# Antibody Fv design against a DUF600 domain-containing protein

Target, a DUF600 domain-containing protein from Pseudomonadota (residues unprefixed): MEEQLRILNELSRILHFSTEIAYNSAHLVYKFNPDEQWYSFSAWYEKNHQNYSPNNFDKISNEAQELCKELHNEMQAHTGGDWRKFVLTLNEKGEAKTQFIYDIQSCMDEFKDD

Starting Fv (heavy chain H:, light chain L:, each numbered sequentially): VH: QVQLQESGPGLVKPSETLSLTCTVSGFSVSSANLHWVRQAPGKGLEWLGVISKSLILAYNTPFTSRLTISVDTSKNQFSLKLSSVTAADTAVYYCARSRKRTLDHWGQGTLVTVSS VL: EIVLTQSPDFQSVTPKEKVTITCRASQSAGKNLHWYQQKPDQSPKLLIKHASELASGIPSRFSGSGSGTDFTLTINSLEAEDAATYYCQQHDRFPITFGQGTKLEIK

Structure prediction before any mutation:
């Protein structure tokens, strides 16, 4: 409970401070499939219907991935829930919304259509 | 036109982090599936991992705790960091692009020796 | 994990002869099995894709067959420049894996 909130606040802080854009919204998505041994992390900012990347994607990806893994472990240990995709959205005021998706994620079709 | 080239230190001390960069031309790193593969002297090819154009990351099982693959779109580069290296990590390291599940373009490879 | 086992490990071959290399997968890879050629001190080169499709620029003396767990690379009339190590590789599932390699030498 308290650990989940700590992790979410730190993720929100990292996302908010990884841009100079006065964004309309900021987005962080983490999804994974442990049976297929992959994960995905992405972050972007929207301003006037355009998307922008974080200032230093390597930094935000490394820090945020660890926190997303910790969040999943913490939630699974306390609630028994096993979500497979997490979405964090910040608005212009920095107010956070979270969404947890439990559907199994797939990726291998993405490699077929190059 | 499509080219990949590895760069980085050829000598790394044990316990330190091996860090390599692949510079690409003729395509954008953001539009490609990008792999690292290594080959120990006299040995076969060993897949290390991939970062996809949709930011899927997958690492070979022995490397999940030590390997980081990342992309820098502004420099059109992607990189490998392998922490806590030993002599067993001495190899030629290749970067490669995949399309339709095939590794169709490879860098020339760079030898990294792990030695005191 | 899909383990790929090639046979033979090594073969010394007379020019113009037919060469067959096999690759056996521990689990089905469907058609997601590819072949690479690596000459000494060179990067690997894509040879056969999806078990049987010849890659661009590859001579027609090379062919591939198979699906599922049993795959074959054939060189119908060996040329001197075909002396190399050949690898099969699967991309059906992670981790992506290679066979151990087959080295061909010219007699």
């Amino acid at each position: 409970m308290e650990e989940q909130l700590r992790i979410l606040n730190e993720l929100s802080r990292i996302l908010h401070f990884s841009t100079e854009i006065a964004y309309n919204s900021a987005h962080l998505v983490y999804k994974f499939n442990p049976d297929e041994q992959w994960y995905s992390f992405s972050a972007w900012y929207e301003k006037n219907h355009q998307n922008y990347s974080p200032n230093n994607f390597d930094k935000i990806s490394n820090e945020a991935q660890e926190l997303c893994k910790e969040l999943h472990n913490e939630m699974q240990a306390h609630t028994g829930g096993d979500w497979r995709k997490f979405v964090l959205t910040l608005n212009e005021k920095g107010e956070a919304k979270t969404q947890f998706i439990y559907d199994i994620q797939s990726c291998m079709d993405e490699f077929k259509d190059d | 036109q499509v080219q990949l080239q590895e760069s980085g230190p050829g000598l790394v001390k044990p316990s330190e982090t091996l860090s390599l960069t692949c510079t690409v031309s003729g395509f954008s790193v953001s539009s490609a599936n990008l792999h690292w593969v290594r080959q120990a002297p006299g040995k076969g090819l060993e897949w290390l991992g991939v970062i996809s154009k949709s930011l899927i990351l997958a690492y070979n099982t022995p490397f999940t705790s030590r390997l980081t693959i990342s992309v820098d779109t502004s420099k059109n580069q992607f990189s490998l960091k392998l922490s806590s290296v030993t002599a067993a990590d001495t190899a030629v390291y290749y970067c490669a692009r995949s399309r339709k599940r095939t590794l169709d373009h490879w860098g020339q490879g760079t030898l990294v020796t792990v030695s005191s | 994990e899909i383990v790929l086992t090639q046979s033979p490990d090594f073969q010394s071959v007379t020019p113009k002869e037919k060469v067959t290399i096999t690759c056996r997968a521990s689990q089905s890879a469907g058609k997601n099995l590819h072949w690479y050629q690596q000459k000494p001190d060179q990067s690997p080169k894509l040879l056969i894709k999806h078990a049987s499709e010849l890659a661009s620029g590859i001579p027609s003396r090379f062919s591939g067959s198979g699906s599922g767990t049993d795959f074959t690379l054939t060189i119908n009339s060996l040329e001197a420049e075909d002396a190399a190590t050949y690898y099969c590789q699967q991309h059906d599932r992670f981790p992506i894996t290679f066979g151990q390699g087959t080295k061909l030498e010219i007699k």

All structures and binding effects described here were predicted by computation, not measured.

## 1. H:A58V, L:H91M and L:F94L

In the starting Fv, H:A58 of CDR-H2 lay against W38. In CDR-L3, L:H91 touched F111, and L:F94 touched W38, M108 and F111. The triple mutant was predicted to strengthen binding and became the template, the running best on which further mutations were made.

The pose shifted: H:V58 reached C107 as well as W38, L:M91 stayed on F111, and L:L94 traded W38 for C107. H:S52 gained a hydrogen bond to E110. The new side chains probably fitted this hydrophobic patch better, though none could be credited individually.

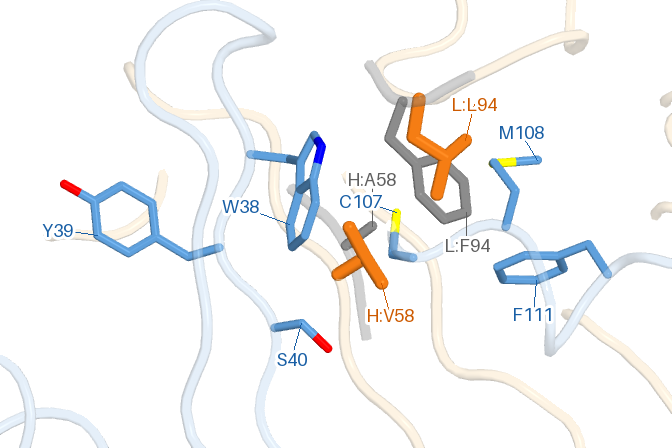
L:F94L and H:A58V near W38, C107 and F111, with the old binder overlaid on the new pose, old side chains gray, new ones orange and target residues blue. Throughout, dashed lines are the polar contacts of just the one model drawn; some don't hold up in repeat predictions, and the text doesn't count them.

## 2. H:N33K, H:K53R and H:L55M

H:N33 in CDR-H1 touched F111 and hydrogen-bonded to D114. In CDR-H2, H:K53 grazed E110 and D114, while H:L55 rested on F57. Together, the mutations were predicted to weaken binding sharply and were dropped.

H:K33 formed a salt bridge with D114 and H:R53 remained peripheral, but H:M55 left F57 for A43, W44 and S53. Hydrogen bonds from H:S54 to E110 and H:L57 to S40 disappeared, suggesting that disturbing CDR-H2 outweighed the new charge pair.

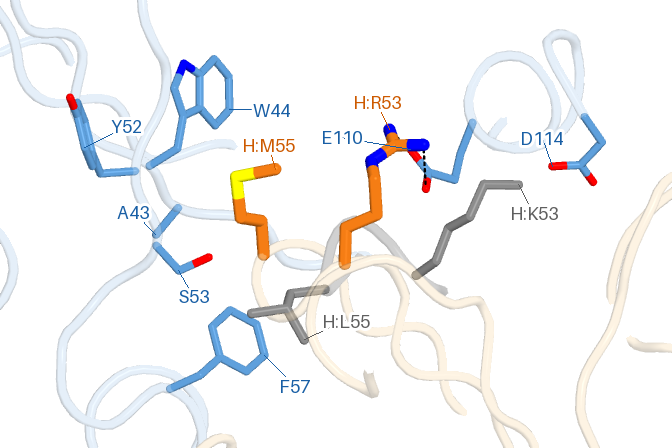
H:L55M and H:K53R with W44, S53, F57 and E110.

## 3. H:L55E

Glutamate replaced the leucine that rested on F57. This mutation was predicted to strengthen binding and joined the template.

H:E55 kept the F57 contact and added a hydrogen bond to S53, while H:Y59 gained contact with Q65. Glutamate plausibly suited this partly polar site, offering methylene groups to the ring and a carboxylate to the serine.

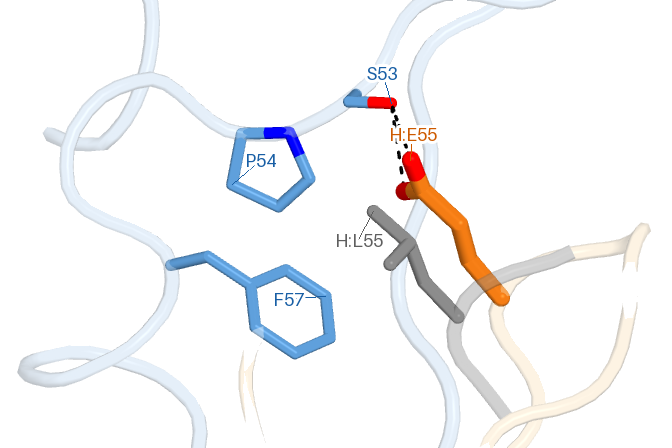
H:L55E beside S53, P54 and F57.

## 4. H:S52R

H:S52 in CDR-H2 hydrogen-bonded to E110 and sat against both E110 and F111. Arginine was predicted to weaken binding severely, so serine stayed.

The mutant could not be placed reliably on the target. Although arginine can pair with glutamate, it probably needed more room than this site offered.

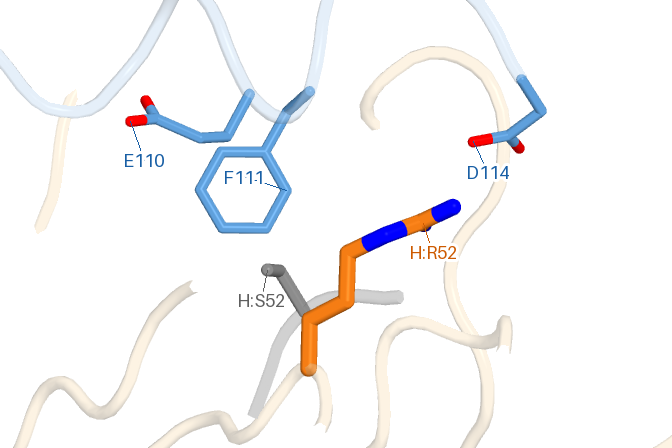
H:S52R with E110, F111 and D114.

## 5. H:N33I, H:E55N and L:M91Y

H:N33 and L:M91 both touched F111, while H:E55 engaged S53 and F57. A large weakening of binding was predicted, and the template stood.

H:I33 touched F111 and D113, and L:Y91 hydrogen-bonded to the F111 backbone. H:N55 kept the S53 bond, but both it and H:I51 lost F57. That loss, or repulsion as H:R101 approached K112, may have contributed.

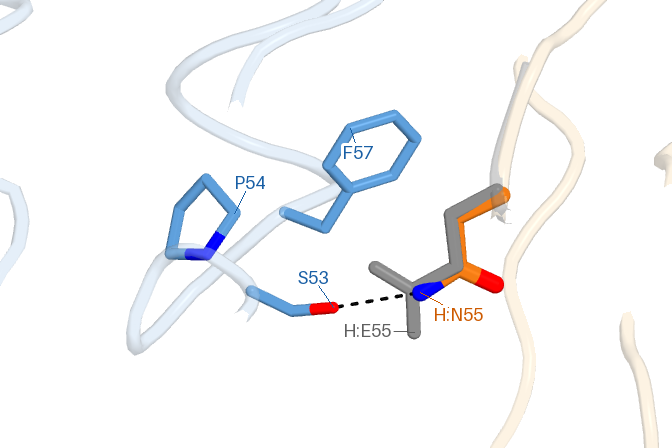
H:E55N beside S53, P54 and F57.

## 6. L:P95S

L:P95 in CDR-L3 only brushed E36, Q37 and W38. Serine was predicted to strengthen binding, and this mutant became the template.

L:S95 made a backbone-to-backbone hydrogen bond with E36 and also bonded to the Q37 backbone. Nearby, L:E1 gained contact with Q37, and L:R93 with E36. Unlike proline, serine has a backbone NH and a hydroxyl, which likely let the loop pair with the target's main chain.

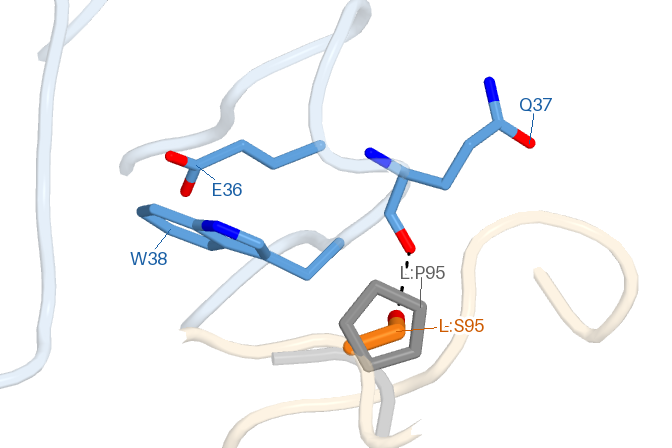
L:P95S alongside E36, Q37 and W38.

## 7. H:V58A, L:M91H and L:L94F

This mutant restored three starting residues. H:V58 had touched W38 and C107, L:M91 had touched M108 and F111, and L:L94 had covered C107, M108 and F111, with a backbone hydrogen bond to W38. The reversal was predicted to weaken binding greatly and was discarded.

The pose moved, H:A58 lost C107, L:H91 lost M108, and L:F94 lacked the W38 bond. Hydrogen bonds from H:S52 to E110 and H:E55 to S53 also vanished. As in mutant 1, the three positions together appeared to govern how the Fv sat.

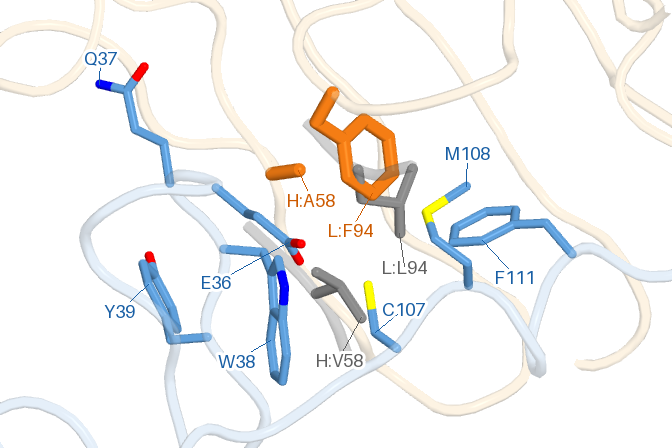
L:L94F and H:V58A around W38, C107, M108 and F111.

## 8. H:E55M, L:M91Y and L:S95P

In the template, H:E55 hydrogen-bonded to S53, L:M91 lay against M108 and F111, and L:S95 bonded to the E36 and Q37 backbone. Predicted binding weakened markedly, and none of the mutations was kept.

H:M55 touched F57 without the S53 bond, L:Y91 retained only M108, and L:P95 gave up the serine's hydrogen bonds. Losing the polar contacts gained in mutants 3 and 6 was a likely cause, though tyrosine's share remained unknown.

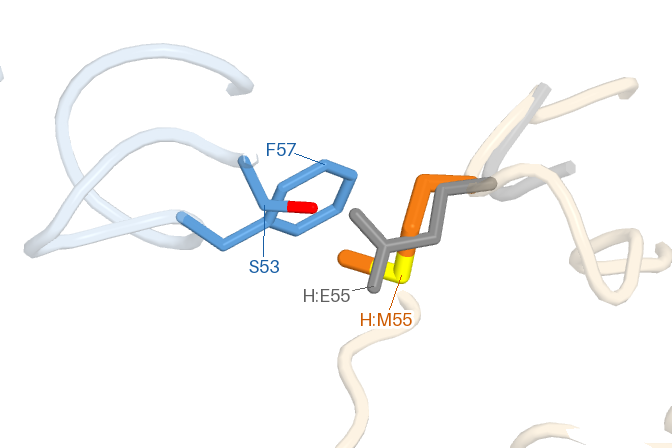
H:E55M with S53 and F57.

## 9. H:N33V, H:Y59M and L:L94I

H:N33 touched F111, and L:L94 covered C107, M108 and F111. H:Y59 in CDR-H2 paired its backbone with that of Y39 and leaned on Y39 and Q65. Binding was predicted to stay about the same, so the template was retained.

H:V33 and H:M59 reproduced the earlier contacts, while L:I94 covered the same patch and touched W38 without the former backbone bond. Added packing elsewhere may have offset the loss of hydrogen bonds from H:S52 and H:S54 to E110.

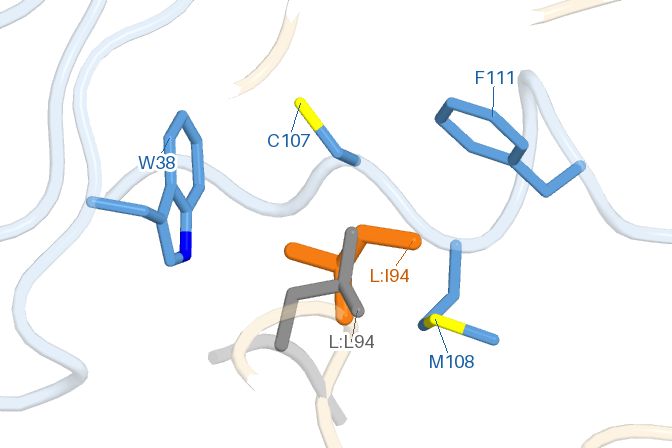
L:L94I among W38, C107, M108 and F111.

## 10. H:R99S

H:R99 in CDR-H3 had no consistent contact with the target. Serine left predicted binding essentially unchanged and was not adopted.

H:S99 merely grazed D114, suggesting that this position contributed little to the interface.

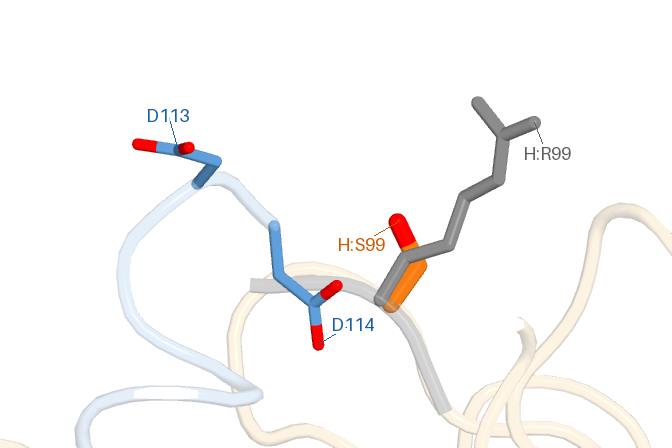
H:R99S with D113 and D114.

## 11. L:R93W

L:R93 in CDR-L3 lay against E36. Tryptophan was predicted to weaken binding drastically and was rejected.

No dependable model of the complex emerged. A rigid, bulky ring may have fitted poorly beside an acidic loop that accommodated flexible, positively charged arginine.

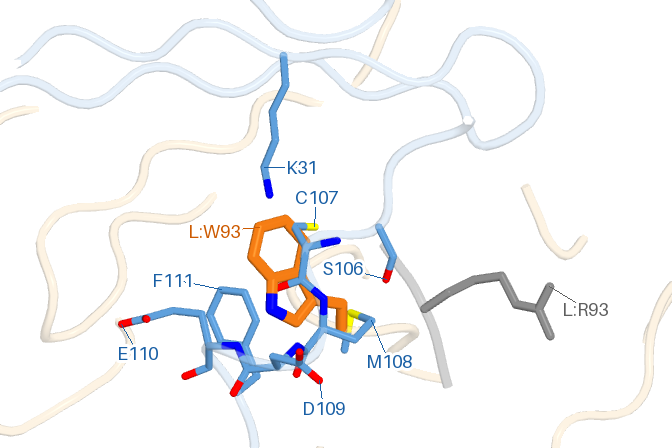
L:R93W overlaid on the template's pose, with K31, M108 and D109.

## 12. L:L94E

L:L94 nestled against C107, M108 and F111, with a backbone hydrogen bond to W38. With glutamate, predicted binding was far weaker, and leucine remained.

The binding mode was too uncertain to assign contacts. Burying a carboxylate against this nonpolar patch would probably cost hydration with little in return.

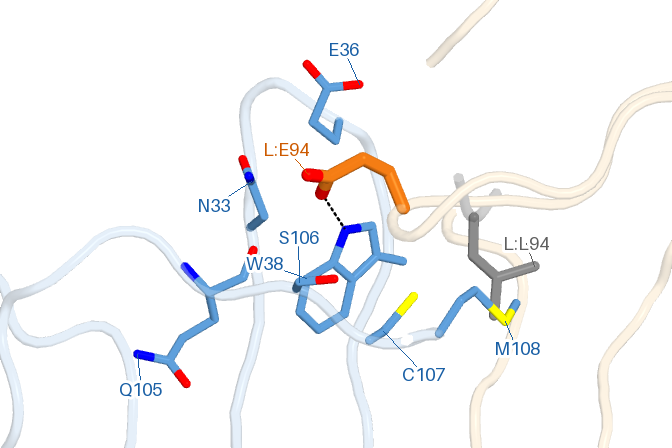
L:L94E near E36, W38, C107 and M108.

## 13. H:K100R

H:K100 in CDR-H3 lacked a stable partner on the target. Arginine was predicted to make little difference to binding, and the template kept lysine.

H:R100 only skimmed D114, and the framework hydrogen bond from H:T68 to N62 dropped out. Exchanging similar charges at the periphery presumably mattered little.

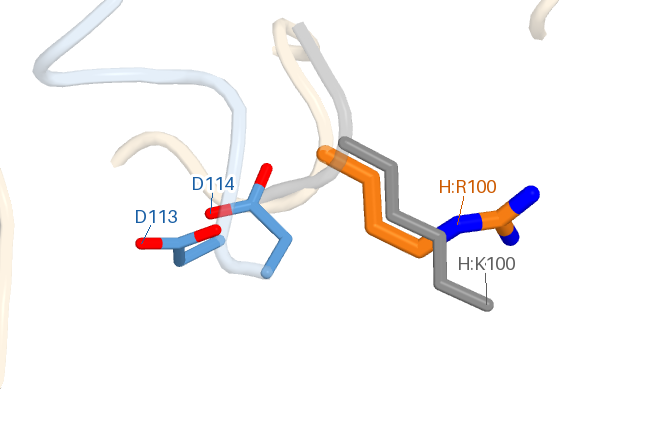
H:K100R with D113 and D114.

## 14. H:Y59P

H:Y59 touched Y39 and Q65 and shared a main-chain hydrogen bond with Y39. Proline was predicted to weaken binding greatly and was set aside.

No trustworthy pose was obtained. Since methionine had been tolerated in mutant 9, the likely problem was the backbone: proline lacks an amide hydrogen and restricts the chain, hindering pairing with the target's strand.

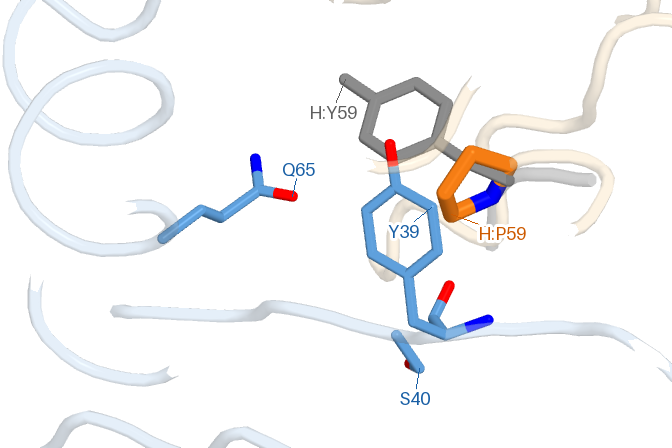
H:Y59P overlaid on the template's pose, with Y39, S40 and Q65.

## 15. L:L94N

Asparagine replaced the leucine facing C107, M108 and F111. The prediction was a steep weakening of binding, leaving the template unchanged.

The mutant's placement was uncertain. Asparagine is neutral and close to leucine in size, so polarity even without charge seemed unsuitable here.

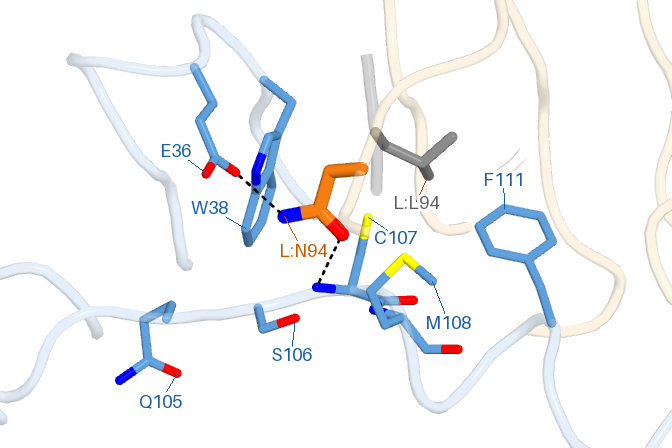
L:L94N near W38, C107, M108 and F111.

## 16. L:L94K

Lysine replaced the same leucine against C107, M108 and F111. It too was predicted to weaken binding severely and was not carried forward.

Again, no reliable complex was modelled. With both charges and a neutral amide disfavored, and isoleucine tolerated in mutant 9, the simplest inference was a need for hydrophobicity.

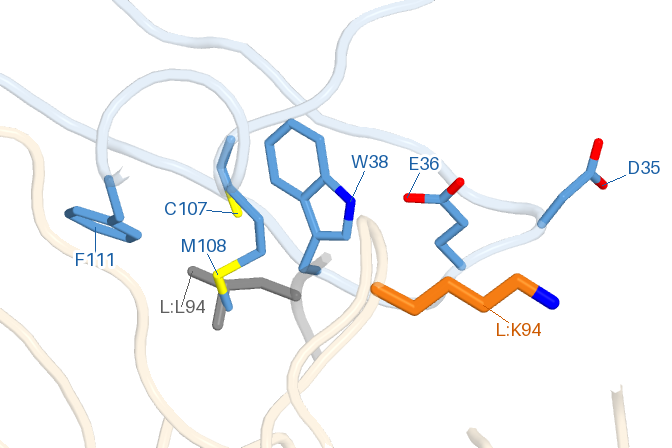
L:L94K near E36, W38, M108 and F111.

## The final design

Mutant 6 was the best overall, carrying H:L55E, H:A58V, L:H91M, L:F94L and L:P95S. Together these were predicted to strengthen binding greatly over the starting Fv, with a confidently modelled interface.

Final sequence: VH: QVQLQESGPGLVKPSETLSLTCTVSGFSVSSANLHWVRQAPGKGLEWLGVISKSEILVYNTPFTSRLTISVDTSKNQFSLKLSSVTAADTAVYYCARSRKRTLDHWGQGTLVTVSS VL: EIVLTQSPDFQSVTPKEKVTITCRASQSAGKNLHWYQQKPDQSPKLLIKHASELASGIPSRFSGSGSGTDFTLTINSLEAEDAATYYCQQMDRLSITFGQGTKLEIK

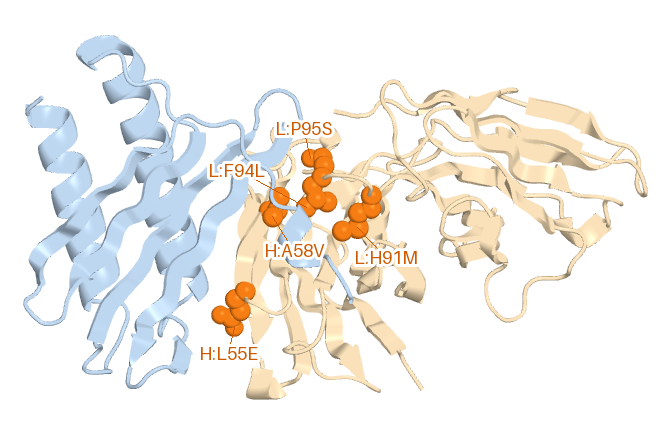
The final complex, with the target pale blue, the binder pale orange and side chains differing from the start as orange spheres.

## What this target wanted from a binder

The predictions favored nonpolar side chains over W38, C107, M108 and F111, supplied by H:V58, L:M91 and L:L94. The evidence was clearest at L:94, where leucine or isoleucine fitted. The other two positions were only changed in combinations.

Around that patch, the predictions favored hydrogen bonding: a small serine at H:52 facing E110, glutamate at H:55 facing S53, and serine at L:95 along E36 and Q37. The backbones of H:L57, H:Y59 and H:T61 paired with F41, Y39 and Q37 in the target's strand. Framework contacts, including a salt bridge from H:K81 to D58, extended the modelled interface but were not probed by mutation.

The changes to avoid, by these predictions, were polar or charged residues at L:94, proline at H:59 or L:95, arginine at H:52 and tryptophan at L:93. The mutations tried at H:99 and H:100 offered no predicted gain, leaving CDR-H2 and CDR-L3 as the loops with the clearest influence.